# Nanobody design against a Roadblock/LC7 domain-containing protein

Target, a Roadblock/LC7 domain-containing protein from bacterial candidate phyla: MNGQFSTITFTDAQIAKLEKFLNDFYTQTNVIWSILITNSGHLLVQRGFTNSFDVLTIAALTCNIFNSTMELAHIIGERNFSELFQEGSRVSLYYTALDGNYLLVSLFDDRTIPGVVKVASGEFSKNVKNILRKI

Starting nanobody, numbered sequentially along the chain: EVQLVESGGGVVQPGGSLRLSCAASGFTLGFYSMYWYRQAAGIERELIASIDSFGDTEYVDSVKGRFTISRDNSENTMYLQMNSLRAEDTGLYYCATQLIIGGELMAVWGQGTLVTVSS

Backbone model:
Amino acid sequence: MNGQFSTITFTDAQIAKLEKFLNDFYTQTNVIWSILITNSGHLLVQRGFTNSFDVLTIAALTCNIFNSTMELAHIIGERNFSELFQEGSRVSLYYTALDGNYLLVSLFDDRTIPGVVKVASGEFSKNVKNILRKI
Amino acid sequence: EVQLVESGGGVVQPGGSLRLSCAASGFTLGFYSMYWYRQAAGIERELIASIDSFGDTEYVDSVKGRFTISRDNSENTMYLQMNSLRAEDTGLYYCATQLIIGGELMAVWGQGTLVTVSS
Repeated sequence: MNGQFSTITFTDAQIAKLEKFLNDFYTQTNVIWSILITNSGHLLVQRGFTNSFDVLTIAALTCNIFNSTMELAHIIGERNFSELFQEGSRVSLYYTALDGNYLLVSLFDDRTIPGVVKVASGEFSKNVKNILRKI
Repeated sequence: EVQLVESGGGVVQPGGSLRLSCAASGFTLGFYSMYWYRQAAGIERELIASIDSFGDTEYVDSVKGRFTISRDNSENTMYLQMNSLRAEDTGLYYCATQLIIGGELMAVWGQGTLVTVSS
């Protein structure tokens, strides 16, 4: 490709800022864990109790689930689906699209509620917007 | 094939107006943050306006109140309405976005459209 495309990478300082904001989110919400991933399933940062989980497989699966909702939005003429909530009997997953390229996925149980996770996810999105807006 | 194509540039007198277009192909424009940059001769490209996937807009102070970014998702096209143009607005105008292409996060640029503001 000529000058129309260039690779984007994050510096150690940028990753540290993302980690700080994810730590604030985690502390604020009491989620079990959260991950920030790209639309290709690449893990950028994670926080929380992930030891008993295959986080890389979860990132790939959740990325694919959300990509399907974006395809559905296109077909039905919706501008954008920004959130997805999967409610389970013991645990739930909350997805927040920060952009078409980035996804925050949080696993939580009854120590918090979807409304708290939703509001905090919106705040996280605002806080990281300029870091993720790499051109 | 992913592509951004700007159009609508031209020569205009100070105080005049132009509307720039950025047609996107190969992806759905409305899912992504989109950007307008401009580049005057001998200067680095500067971000002047952005619109996110929710429709929230931001502008650099030098264009605020004069320029309006918008998009039409049905035409997969973004616009920049430029009013009250000044000589210092002269430059190449680019649209840009971020996309994952081949598993890599990429900055994607159009070729640019020239705006000349001269008396």

All structures and binding effects below were computed, and none was measured experimentally.

## CDR3 and the neighbouring CDRs

The first design, I101N, changed a CDR3 isoleucine that rested against target F5. Adding it was predicted to make binding no different. The asparagine found no steady partner, while contacts elsewhere came and went, suggesting that this hydrophobic contact was dispensable.

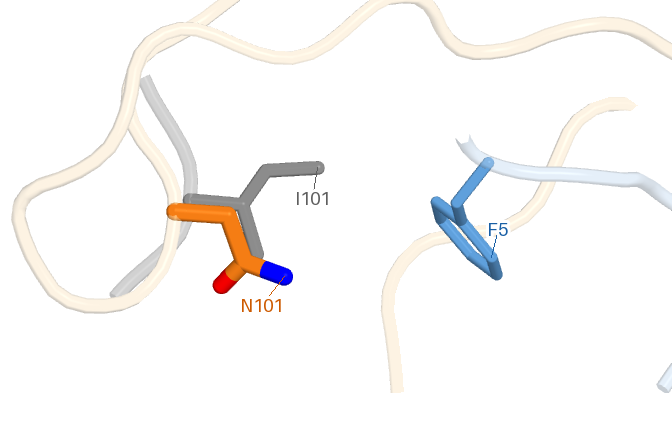
I101N, with the old side chain in gray, the new one in orange and target F5 in blue. Throughout, dashed lines are the polar contacts of just the one model drawn; only those that persist from model to model count as bonds in the text.

Y35R replaced a CDR1 tyrosine lying against target R133 and I135. Compared with the running best, still the starting nanobody, it was predicted to preserve affinity. Arginine kept both contacts and hydrogen-bonded to the R133 backbone, so its long side chain probably stood in for the ring.

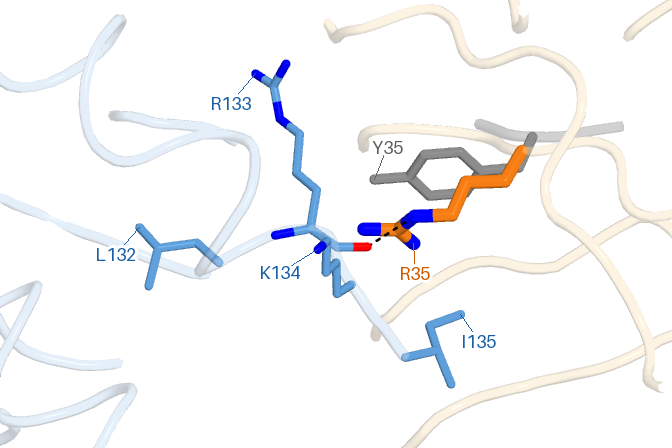
Y35R beside target L132, R133, K134 and I135.

In CDR2, D52Y removed an aspartate that formed a salt bridge with target K129. The change was modelled as neutral for binding. Tyrosine hydrogen-bonded to K129 and leaned on target D99, which may have offset the lost charge pair.

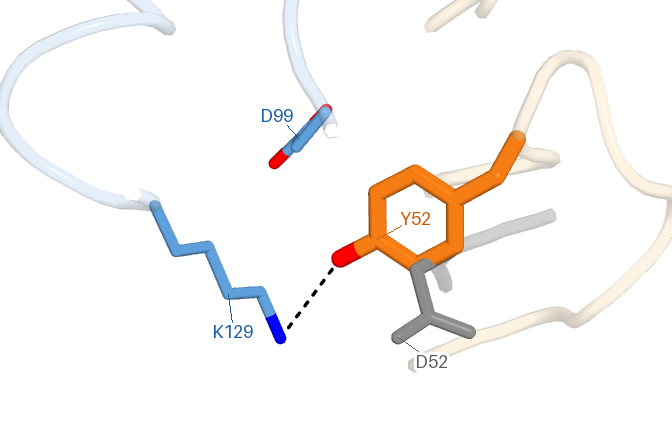
D52Y with target D99 and K129.

A107T altered a CDR3 alanine that shared a backbone hydrogen bond with target S6 and nestled against target I8 and I135. The computed verdict was an impaired binder. The complex could not be modelled with confidence, so the cause was uncertain, but threonine branches close to the backbone and may have crowded the pairing.

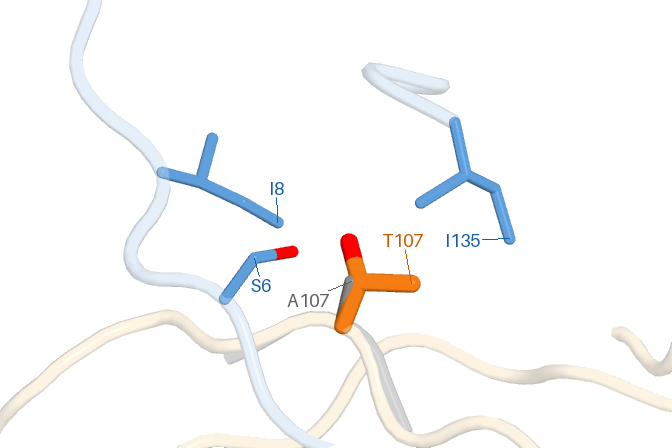
A107T with target S6, I8 and I135.

A107R put arginine in place of the same alanine, beside target S6, I8 and I135. With this mutation, engagement was expected to be preserved. Arginine retained the S6 bond and the I8 contact, and hydrogen-bonded to the I135 backbone. The position therefore seemed more sensitive to early branching than to length.

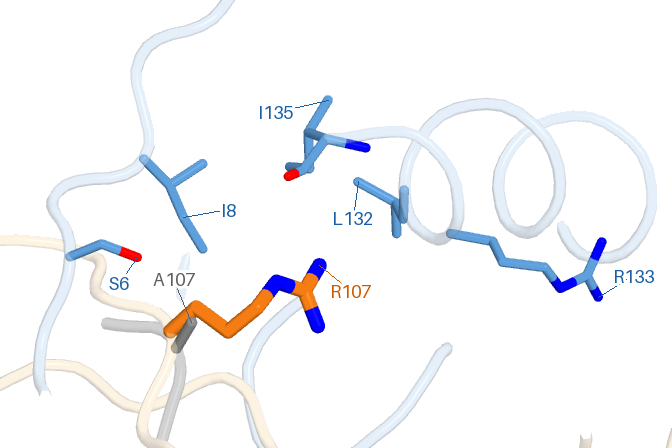
A107R among target S6, I8, L132, R133 and I135.

M106L exchanged the adjacent methionine, which stretched across target F5, S6 and T7. Predicted affinity after the mutation was unchanged. Leucine lost S6 but still covered F5 and T7, apparently supplying enough hydrophobic surface.

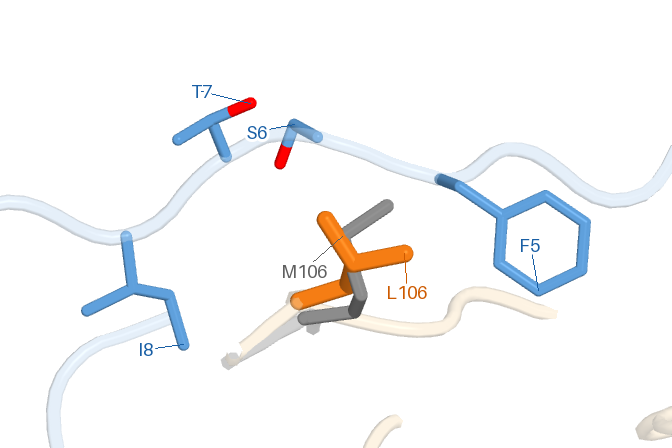
M106L alongside target F5, S6, T7 and I8.

## CDR1, CDR2 and the base of CDR3

Y32T shortened a CDR1 residue whose ring lay on target G100 and N101. Adding it to the binder was expected to leave binding about the same. Threonine only grazed N101, suggesting that the ring had contributed little.

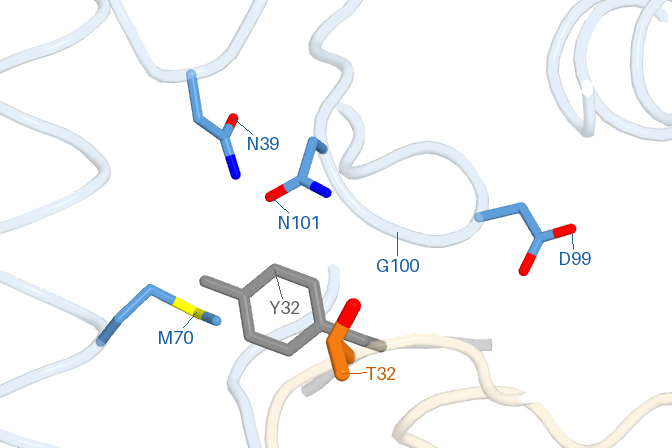
Y32T near target D99, G100 and N101.

F54K replaced a CDR2 phenylalanine that touched target S82 and hydrogen-bonded through its backbone to target R79. Relative to the running best, it was predicted to enhance affinity. Lysine made no lasting target contact, although binder L47 now met target R133. These contacts did not clearly explain the gain. F54K was carried forward as the running best.

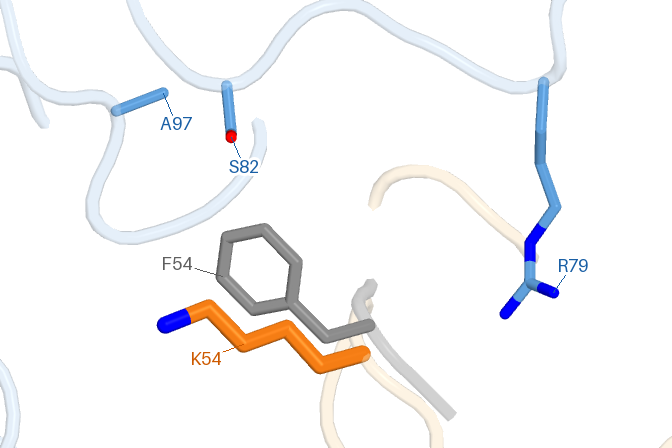
F54K with target R79, S82 and A97.

At the base of CDR3, T97W changed a threonine that only brushed target I135. The change was predicted to hurt binding severely. No reliable bound structure emerged. There may have been too little room for tryptophan without displacing the loop.

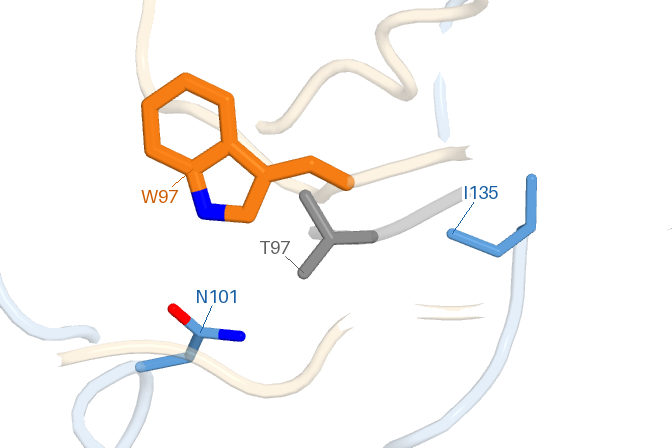
T97W near target N101 and I135.

D52N swapped the CDR2 aspartate, still touching and salt-bridged to target K129, for its neutral amide. The prediction was an impaired binder. Asparagine lost K129 and scarcely reached target D99, while binder F31 lost contacts that included its backbone bond to target G100. Both aspartate and the tolerated tyrosine had engaged K129, which may have mattered. However, the salt bridge had also vanished in Y35R and Y32T at no predicted cost, so its loss was at most a partial explanation.

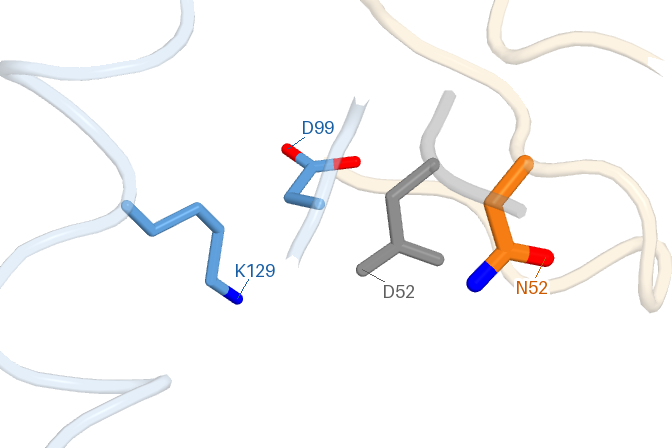
D52N with target D99 and K129.

The next design combined S33K in CDR1 with S50E and D56Q in CDR2. The old residues made only glancing contact with target D99, R133 and K129, respectively. With all three mutations, engagement was expected to be greatly impaired. The binder could not be placed confidently, and no single mutation could be blamed. Longer side chains may have crowded this face, even though the new charges looked complementary to the target's.

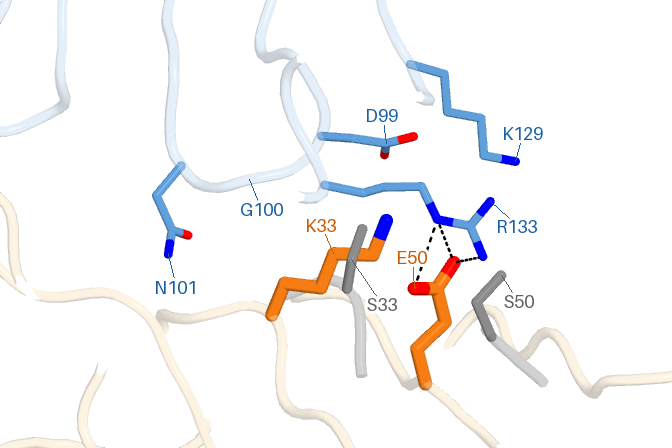
S33K and S50E near target D99, N101, K129 and R133.

## CDR3 and the target's chain ends

I101V trimmed the CDR3 isoleucine that sat against target F5. Computed affinity afterwards was unchanged. Valine still reached F5, and together with the earlier asparagine it pointed to a permissive position.

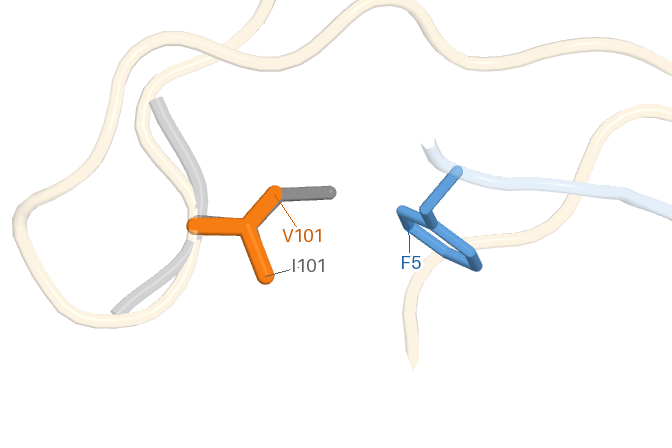
I101V beside target F5.

Q98K changed a well-connected CDR3 glutamine. It touched target I8 and Y102, hydrogen-bonded to Y102 and the backbones of target L132 and K134, and bonded through its own backbone to target N101. Adding Q98K was predicted to make binding tighter. Lysine kept the I8 contact and the bonds to Y102, L132 and K134, and now lay against target N101 and I135. Its charged tip probably suited the backbone carbonyls near the target's C-terminus, while its hydrocarbon stem filled the space leading to them. Q98K joined F54K in the running best.

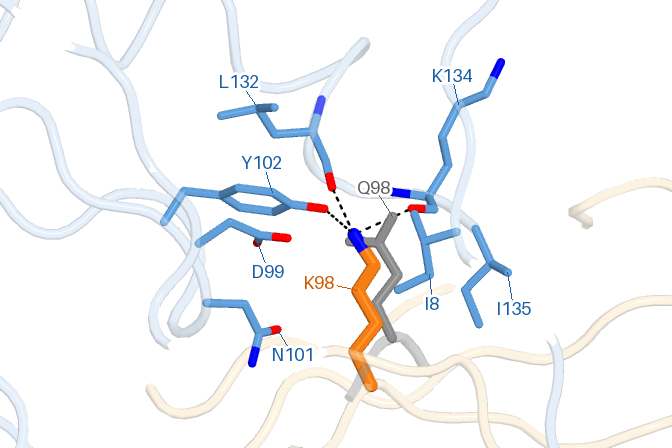
Q98K among target I8, N101, Y102, L132, K134 and I135.

I100F put an aromatic ring where a CDR3 isoleucine met target N39 and S40. Compared with the running best, it was predicted to reduce affinity sharply. The modelling gave no dependable arrangement of the complex, but the longer, rigid side chain may not have fitted against this target loop.

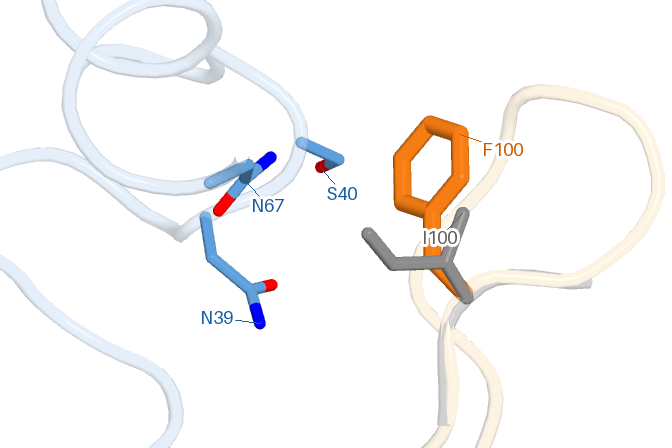
I100F laid onto the earlier design's pose, with target N39, S40 and N67.

V108L lengthened a CDR3 valine in contact with target F5. The change was computed to be neutral for binding. Leucine stayed on F5, and binder V2 regained contact with that ring. Either aliphatic side chain appeared adequate.

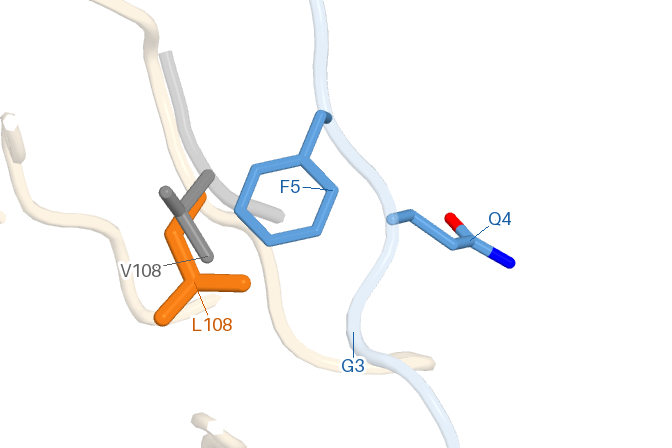
V108L alongside target G3, Q4 and F5.

## CDR1 and the surface around target H74 and D99

One design combined F31W and S33R in CDR1 with E58Y in CDR2. Binder F31 had rested on target H74 and binder S33 had skimmed target D99, while binder E58 had formed a salt bridge with target K129 and touched target R133. The predicted verdict was an improved binder.

Tryptophan kept the H74 contact, and tyrosine had no steady partner. Arginine lay against D99 and R133 and formed a salt bridge with D99, despite the like charge of R133 nearby. That bridge was a plausible contributor, but none of the mutations was tested alone. All three were carried into the running best.

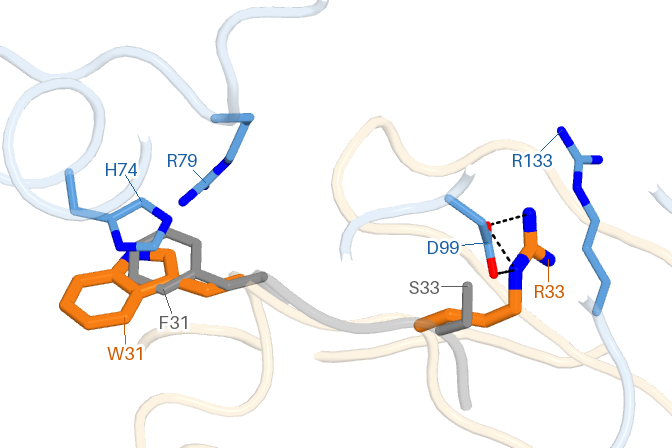
F31W and S33R with target H74, R79, D99 and R133.

Another design combined W31R, R33S and I100T. These replaced the tryptophan on target H74, the arginine paired with target D99, and the CDR3 isoleucine against target N39 and S40. With these mutations, engagement was expected to be impaired.

Binder R31 formed a salt bridge with target E71 and a hydrogen bond with H74. Binder S33 bonded to the D99 backbone, and binder T100 bonded to N39 while still touching S40. The new polar contacts may not have repaid the loss of the D99 salt bridge and of hydrophobic surface, although the three effects could not be separated. The running best stayed as it was.

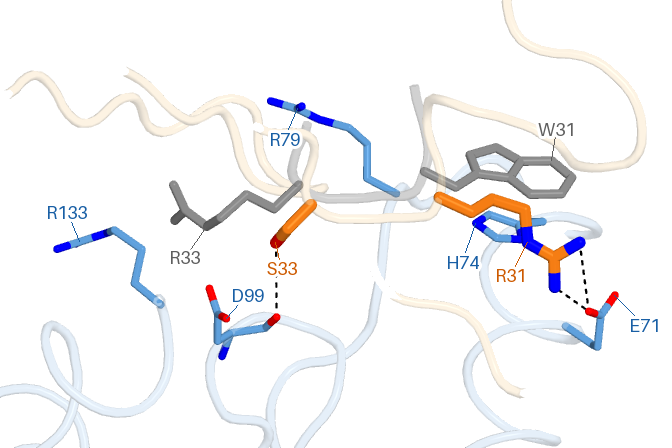
W31R and R33S with target E71, H74, R79, D99 and R133.

## The whole interface

The best design overall carried F31W, S33R, F54K, E58Y and Q98K. It was predicted to bind far better than the starting nanobody, and its interface was modelled with confidence.

Its sequence: EVQLVESGGGVVQPGGSLRLSCAASGFTLGWYRMYWYRQAAGIERELIASIDSKGDTYYVDSVKGRFTISRDNSENTMYLQMNSLRAEDTGLYYCATKLIIGGELMAVWGQGTLVTVSS

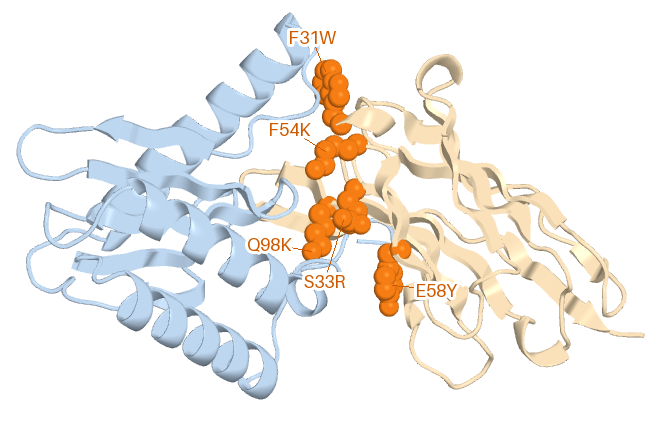
The final complex, with the target in pale blue, the binder in pale orange and the side chains that differ from the start as orange spheres.

The predictions favored a binder whose CDR3 engaged both ends of the target chain. At the N-terminal end, binder A107 and W109 paired backbone to backbone with target S6 and Q4. Binder L105 covered target I8 and Y102, and binder M106 and V108 lay on target F5, with leucine tolerated at either position. At the C-terminal end, lysine was preferred to glutamine at binder position 98, bonding to target Y102 and the backbones of L132 and K134. The aromatic binder residues Y35 and Y37 rested against target I135.

In CDR1, the favored combination placed an aromatic residue at position 31 against target H74 and arginine at 33 against target D99, although support came only from combined mutations. In CDR2, lysine was preferred to phenylalanine at 54 without a clear structural reason, and position 52 accepted aspartate or tyrosine. Binder positions 32, 35 and 101 tolerated the substitutions tried.

The predictions argued most strongly against bulky aromatic residues at binder positions 97 and 100, and against S33K, S50E and D56Q together. They also disfavored threonine at 107, asparagine at 52, and the combination of W31R, R33S and I100T.